# A nanobody against the acidic face of a Nudix hydrolase

The nanobody covered a largely helical surface of Nudix hydrolase 14 from *Drepanopeziza brunnea* f. sp. 'multigermtubi', where glutamates and aspartates surrounded a few exposed hydrophobic side chains. All structures and binding effects here were computed and would need confirming by experiment.

Target sequence: MPSFAPDASVAILAIVRPADRPLEHYIMVTYPQLAIPAGTLDPHLNIRLTAQEIHEDIGPIPRADELVDMSGLVDQKGGDETRFVLWDRVLDRSDIEDMKVTMAEEGAVVRLLDPHSFTEKAKRDSKSQAAWDSYQYLRKTHRDVLPEVRRYRRS

Starting nanobody: QVQLQESGGGLVQAGGSLRLSCAASGTTLSNYKNGWYRQAPGKERELVAGIKRSGGTNYADSVKSRFTISRDNAKNTVYLQMNSLKPEDTAVYYCAARLSRDSILRYWGQGTQVTVSS

Structure prediction before any mutation:
């Protein structure tokens, strides 16, 4: 019986790189758990659309073509019901401020964590840890698909 | 029984404008988040604009500044004003109503075709 399909989820690793300092990066989490955004995978939706809807609640809606389905490229985590999506973008100050306004309207707070702080918190949140591990794996094995590499080559 | 009915689609020249409407019956749209989605041939459906129960709006970057979502609670209707249309905007456009916390409960319209010719 397909009892596992209704429990499937999507989690988003959103990396924010300030436009004036693109070598710096931060990870977006929601307060108070300081966990990456996640939600139920609707069996009638695709993974990218699910990620768009999750992120709509906390910030700008990502374009579908900006999203990398990390779970489609990483198969070491077989059996996991969670699908991991990467959203790695350069944002200017106005985009960052728009995120803060959106969160205030929903009664929630977005935090941007430096990678050290994020990895310490990820030890206590299995979805955050798995998403981070998947991203680190892709940085070693599939660099050409990562937005950070594609943007650099265009300069 | 809940029904969402889209209207306002059609053929338009690039640079033109269209206004889509989504009228609801059997429910009150302002109790839900409302969204406009689109699906071009051979592509996955994507969310392009959303409006919260509070009235706050959000947009995908590809349509930001060109599209405006709005809701008229008295008419129980949500709108998508589409300006500066491009051929890339060609798609079937769908409206949906969903609970913000639980996306499992959702209602879809039937879709309306928008075709932008160059």
């Amino acid at each position: 019986m397909p009892s596992f399909a209704p429990d499937a989820s999507v989690a988003i690793l959103a990396i924010v790189r300030p436009a004036d300092r693109p070598l710096e990066h931060y990870i977006m989490v929601t307060y108070p758990q300081l966990a990456i955004p996640a939600g139920t995978l609707d069996p009638h939706l695709n993974i990218r659309l699910t990620a768009q809807e999750i992120h709509e609640d906390i910030g700008p809606i990502p374009r579908a073509d900006e999203l990398v389905d990390m779970s489609g490229l990483v198969d070491q985590k077989g059996g996991d019901e969670t699908r991991f999506v990467l959203w790695d973008r350069v944002l200017d100050r106005s985009d960052i401020e728009d995120m803060k306004v959106t969160m205030a309207e929903e009664g929630a707070v977005v935090r941007l964590l430096d990678p050290h702080s994020f990895t310490e918190k990820a030890k206590r949140d299995s979805k955050s840890q798995a998403a981070w591990d998947s991203y680190q794996y892709l940085r070693k094995t599939h660099r050409d698909v990562l937005p950070e590499v594609r943007r650099y080559r265009r300069s | 029984q809940v029904q969402l009915q889209e209207s306002g689609g059609g053929l338009v020249q690039a640079g033109g404008s269209l206004r889509l409407s989504c009228a609801a019956s059997g429910t009150t749209l302002s109790n839900y988040k409302n969204g406009w989605y689109r699906q071009a041939p051979g592509k996955e459906r994507e969310l392009v604009a959303g409006i919260k129960r509070s009235g706050g709006t959000n947009y995908a970057d590809s349509v930001k500044s060109r599209f405006t979502i709005s809701r008229d609670n008295a008419k129980n209707t949500v709108y998508l004003q589409m300006n500066s249309l491009k051929p890339e905007d060609t798609a079937v456009y769908y409206c949906a109503a969903r609970l913000s916390r639980d996306s499992i409960l959702r209602y879809w319209g039937q879709g309306t075709q928008v075709t932008v010719s160059s």

Numbering runs sequentially along each chain, without an antibody scheme. Each candidate was built on and compared with the template, the best design up to that point.

## K52R

Binder Lys52, in CDR2, only grazed target Glu105. With arginine there, the predicted hold on the target was firmer, and the candidate became the template.

Arg52 formed a salt bridge with target Glu105, packed against Glu106 and hydrogen-bonded to the Glu56 backbone. The charge was unchanged, so the gain probably came from arginine's longer reach and broad hydrogen-bonding group.

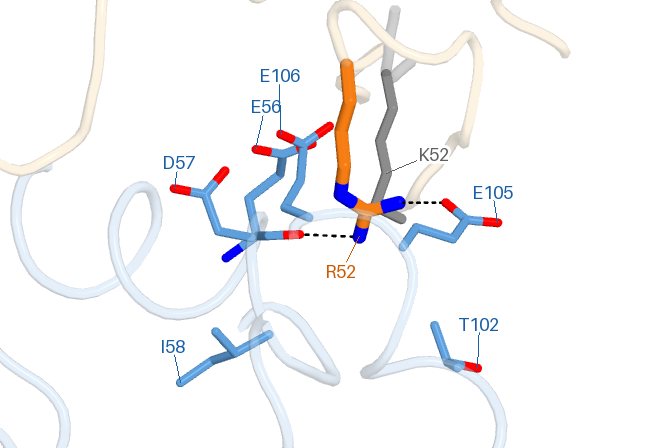
K52R near target Glu56, Glu105 and Glu106, with the old side chain gray, the new one orange and target residues blue. In every panel, a dashed line is a polar contact in that particular model; the discussion ignores those that don't recur across predictions.

## Y59F/R98K

Binder Tyr59, in CDR2, brushed target Ile61, while Arg98, in CDR3, formed salt bridges with target Glu53, Glu56 and Asp57. The predicted consequence for complex formation was a loss.

Phe59 remained marginal, and Lys98 kept only Glu53 as a partner. Lysine's compact amine probably could not span the acidic cluster, although the two substitutions were not separated.

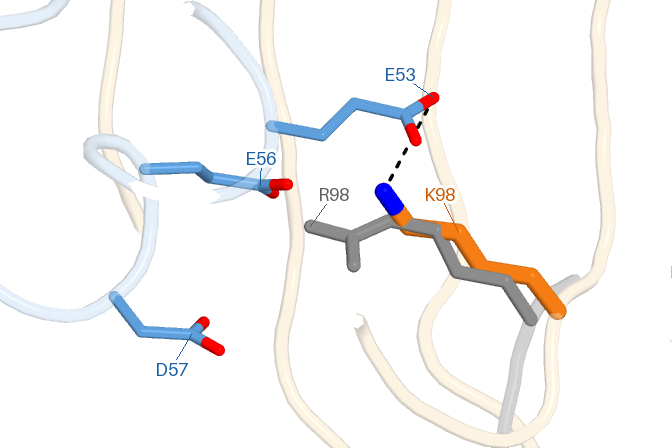
R98K beside target Glu53, Glu56 and Asp57.

## I51P/G56A

In CDR2, binder Ile51 lay at the edge of target Glu56, and binder Gly56 at the edge of target Glu105. The net result was poorer predicted binding.

Neither new residue made much contact, and binder Arg52 and Arg101 lost hydrogen bonds to the target backbone. Proline or alanine may have constrained the loop unfavorably.

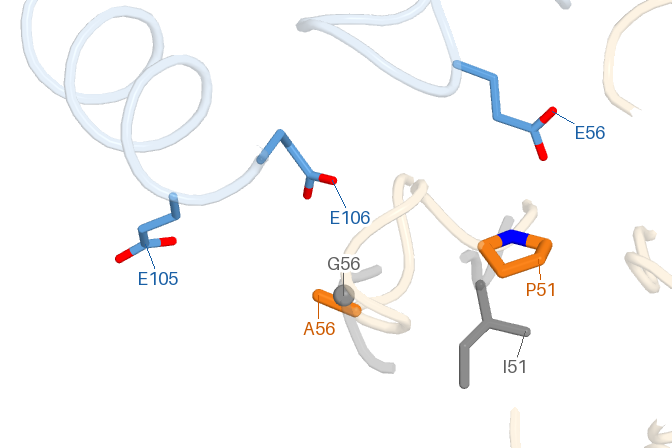
I51P/G56A with target Glu56, Glu105 and Glu106.

## K33N/R53H

Binder Lys33, in CDR1, formed a salt bridge with target Asp57, whereas Arg53, in CDR2, had no stable partner. With both substitutions in place, expected affinity was much lower.

No reliable bound arrangement emerged. Losing the Asp57 pairing was a plausible cause, as was the overall drop in positive charge.

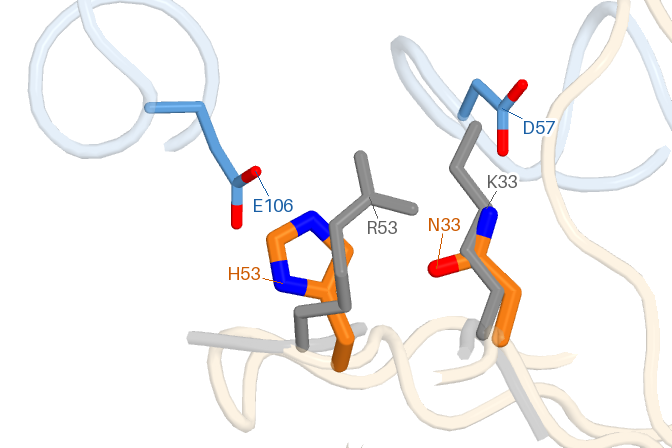
K33N/R53H with target Asp57 and Glu106.

## N58K/Y59D

Binder Asn58, in CDR2, hydrogen-bonded to the backbone of target Glu56 and Gly59 and rested against Ile61, which binder Tyr59 hardly reached. This candidate's modelled grip was firmer than the template's, and both substitutions were carried forward.

Lys58 kept those contacts, adding a salt bridge to target Asp98 and a hydrogen bond to Thr102. Asp59 stayed peripheral, so the lysine's reach seemed the likelier explanation, though it was not tested alone.

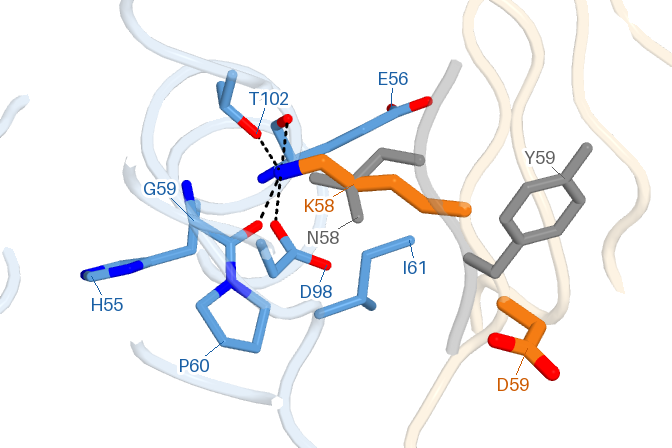
N58K/Y59D among target Glu56, Gly59, Ile61, Asp98 and Thr102.

## S54G/K58L

Binder Ser54, in CDR2, skimmed target Glu105, and Lys58 linked the target's Glu56–Ile61 stretch to Asp98 and Thr102. The computed effect on complex formation was a loss.

Gly54 made no lasting contact. Leu58 packed against target Glu56, Gly59 and Ile61 but lost the salt bridge and hydrogen bonds, suggesting that packing could not replace them.

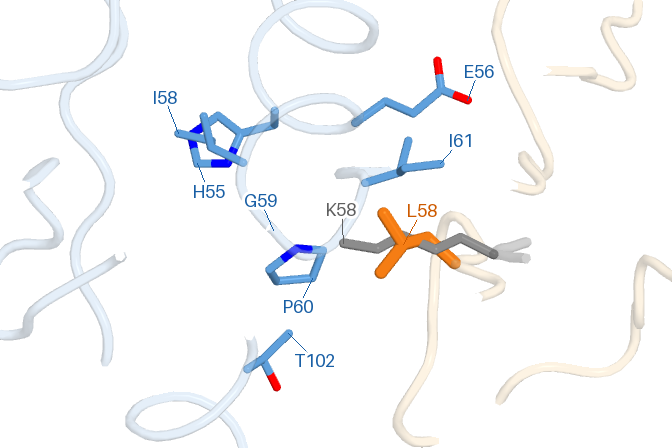
K58L beside target Glu56, Gly59, Ile61 and Thr102.

## G50H

Binder Gly50, at the start of CDR2, had slight contact with target Glu56. Histidine there gave far poorer predicted binding.

His50 hydrogen-bonded to target Glu56 and packed against Ile61. However, binder framework residues Glu44 and Leu47 lost their contacts with target Arg48 and Gln52, respectively. The ring probably wedged the surfaces apart, costing more than it gained.

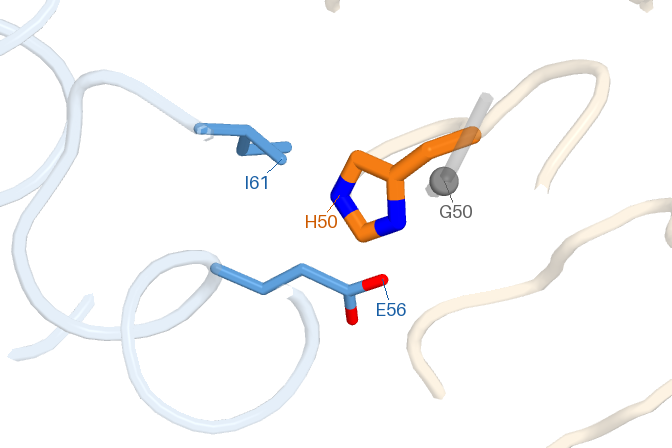
G50H with target Glu56 and Ile61.

## S54H/K58Y

Binder Ser54 sat at the fringe of target Glu105, while Lys58 engaged target Asp98 and Thr102. After these substitutions, predicted affinity was much lower.

His54 packed against target Glu105 and Tyr58 hydrogen-bonded to Glu56, but the Asp98 salt bridge disappeared. The nanobody also shifted, losing framework bonds to target Arg48 and Gln52. Added bulk and lost charge may both have contributed.

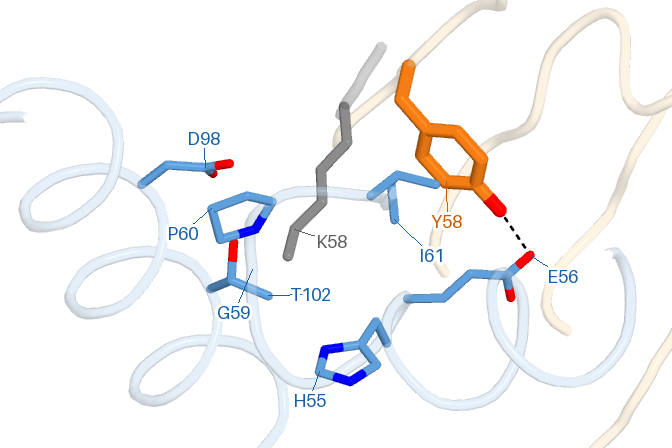
K58Y near target Glu56, Ile61, Asp98 and Thr102.

## R52G/R106T

Binder Arg52 paired with target Glu105 and Glu106, and binder Arg106, in CDR3, with target Asp42 and Glu53. Against the template, the predicted hold was far looser.

The candidate had no dependable binding position. Neither glycine nor threonine could form salt bridges, so anchors on separate acidic patches were presumably lost together.

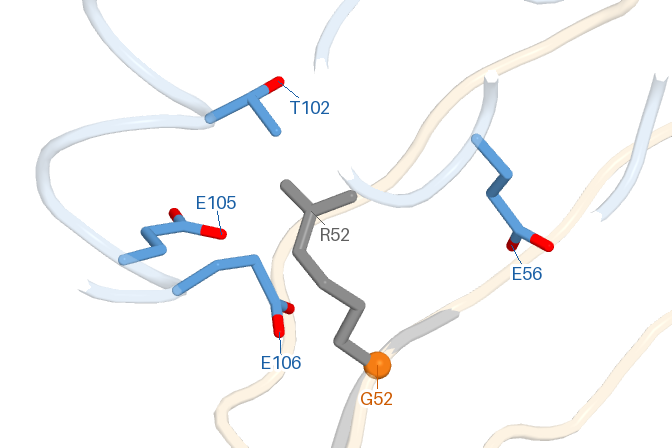
R52G, laid onto the template's pose, with target Glu56, Thr102, Glu105 and Glu106.

## G56D

Binder Gly56 made only glancing contact with target Glu105. Aspartate there was predicted to hinder complex formation.

Asp56 found no steady partner, and binder Arg52 lost its salt bridge to target Glu106. Charge repulsion was plausible, but the earlier alanine also accompanied a loss, so the loop might simply have favored glycine's flexibility.

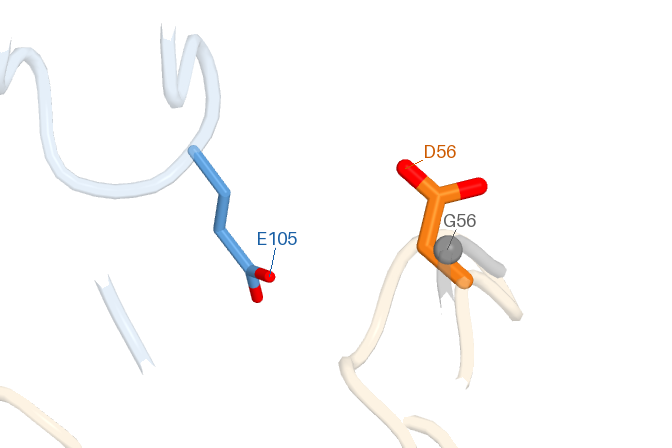
G56D beside target Glu105.

## R52N/R98F

Binder Arg52 bridged target Glu105 and Glu106, and binder Arg98 bridged target Glu53 and Glu56. The outcome was far poorer modelled binding.

The complex could not be placed with confidence. Both replacements were neutral, which probably left these acidic clusters without partners.

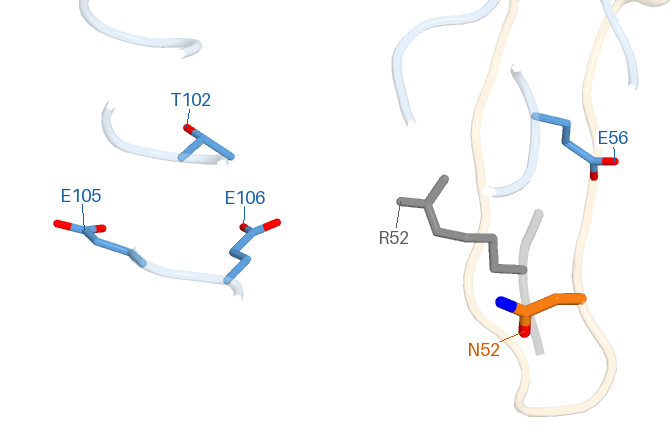
R52N with target Glu56, Thr102, Glu105 and Glu106.

## R98P/R106H

Binder Arg98 and Arg106 converged on target Glu53, also reaching Glu56 and Asp42, respectively. With proline and histidine in their places, expected affinity fell sharply.

No convincing complex formed in the prediction. CDR3 probably lost its electrostatic anchoring, and proline may also have distorted the loop.

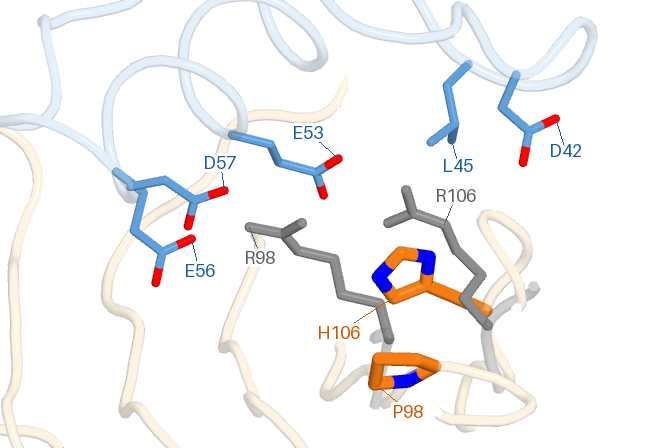
R98P/R106H, laid onto the template's pose, with target Asp42, Leu45, Glu53, Glu56 and Asp57.

## S54Q/D59Y

Binder Ser54 and Asp59 only brushed target Glu105 and Ile61, respectively. The candidate's predicted hold was firmer, and it became the template, with the original Tyr59 restored.

Both positions remained peripheral. Binder Ile104 gained packing against target Thr40 while other contacts were lost, so the contacts did not clearly explain the gain. Removing a negative charge near an acidic surface may have helped.

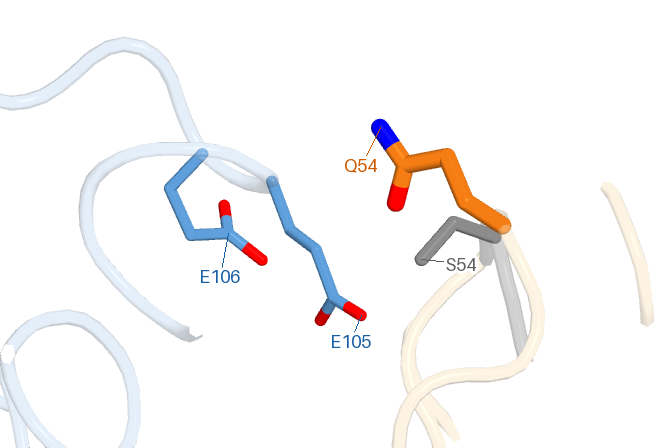
S54Q near target Glu105 and Glu106.

## K58V/S103V

Binder Lys58 bonded to target Gly59, Asp98 and Thr102, while Ser103, in CDR3, grazed target Thr40. The predicted consequence for the complex was a large loss.

Val58 only packed against target Glu56 and Ile61, and Val103 had no consistent contact. The missing polar bonds at position 58 again offered the likeliest explanation.

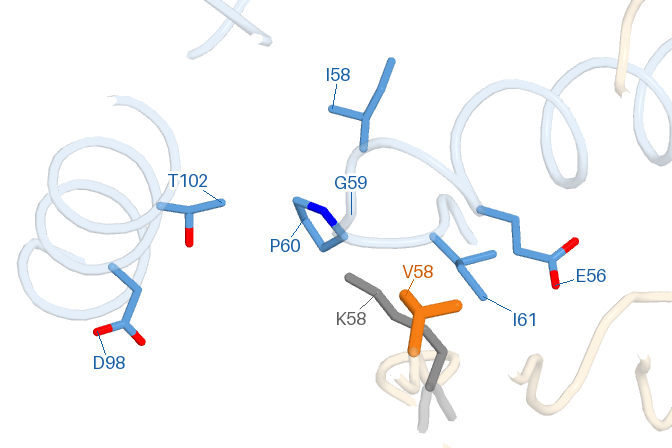
K58V with target Glu56, Gly59, Ile61, Asp98 and Thr102.

## R52N/K58N

Binder Arg52 paired with target Glu105 and Glu106, and Lys58 with target Asp98. Overall, predicted binding was far poorer.

Asn52 still packed against target Glu106, and Asn58 hydrogen-bonded to the target's Glu56 and Gly59 backbone, but neither formed a salt bridge. Polarity without length and charge was apparently insufficient.

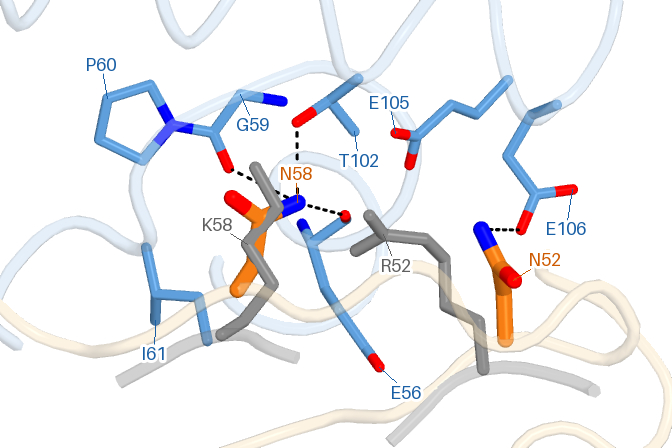
R52N/K58N with target Glu56, Gly59, Ile61, Glu105 and Glu106.

## K58L/R98E

Binder Lys58 formed a salt bridge with target Asp98, and binder Arg98 with target Glu53 and Glu56. Once both were replaced, computed affinity was much lower.

No trustworthy binding position remained. An earlier candidate with Leu58 had still docked, which pointed toward repulsion between binder Glu98 and the target's glutamates.

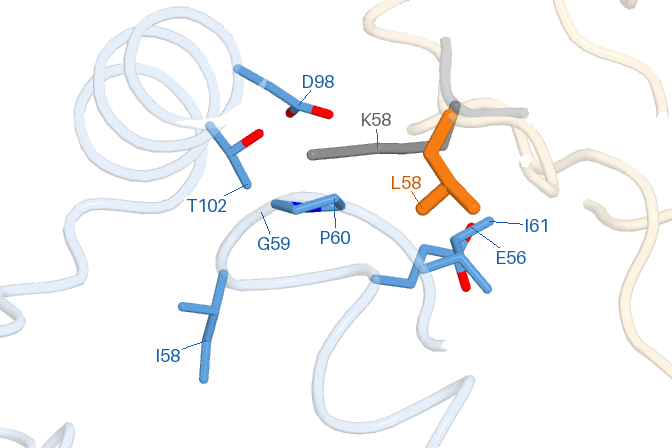
K58L, laid onto the template's pose, with target Glu56, Gly59, Ile61, Asp98 and Thr102.

## The resulting design

The best design carried K52R/S54Q/N58K, all in CDR2. Its predicted binding was far better than that of the starting nanobody, and its interface was modelled with confidence.

Final sequence: QVQLQESGGGLVQAGGSLRLSCAASGTTLSNYKNGWYRQAPGKERELVAGIRRQGGTKYADSVKSRFTISRDNAKNTVYLQMNSLKPEDTAVYYCAARLSRDSILRYWGQGTQVTVSS

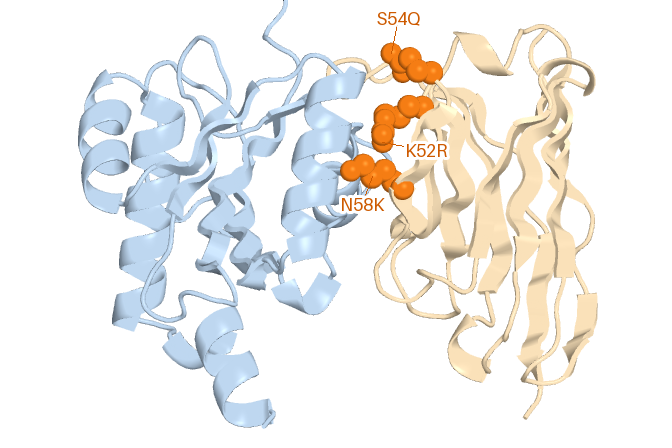
The whole final complex, with the target pale blue, the binder pale orange and side chains that differ from the start as orange spheres.

## What this target wants from a binder

The predictions favored long, positively charged side chains facing the target's acids. Binder Arg52 met Glu105 and Glu106, Lys58 met Asp98, and Lys33 met Asp57. In CDR3, Arg98 and Arg106 shared target Glu53 and extended to Glu56 and Asp42. Arginine outperformed lysine at position 52 and appeared preferable at 98, while evidence for the other charged positions came only from paired substitutions.

The framework also carried the modelled interface. Binder Tyr37, Leu47 and Trp108, none of them varied, supplied aromatic or hydrophobic packing against target Leu49, Ile61 and Leu45, respectively.

The predictions favored keeping glycine at binder positions 50 and 56. They disfavored neutral replacements for the charged anchors, proline at the loop positions tried, acids at 56 or 98, and bulk that gained local contacts at the framework's expense.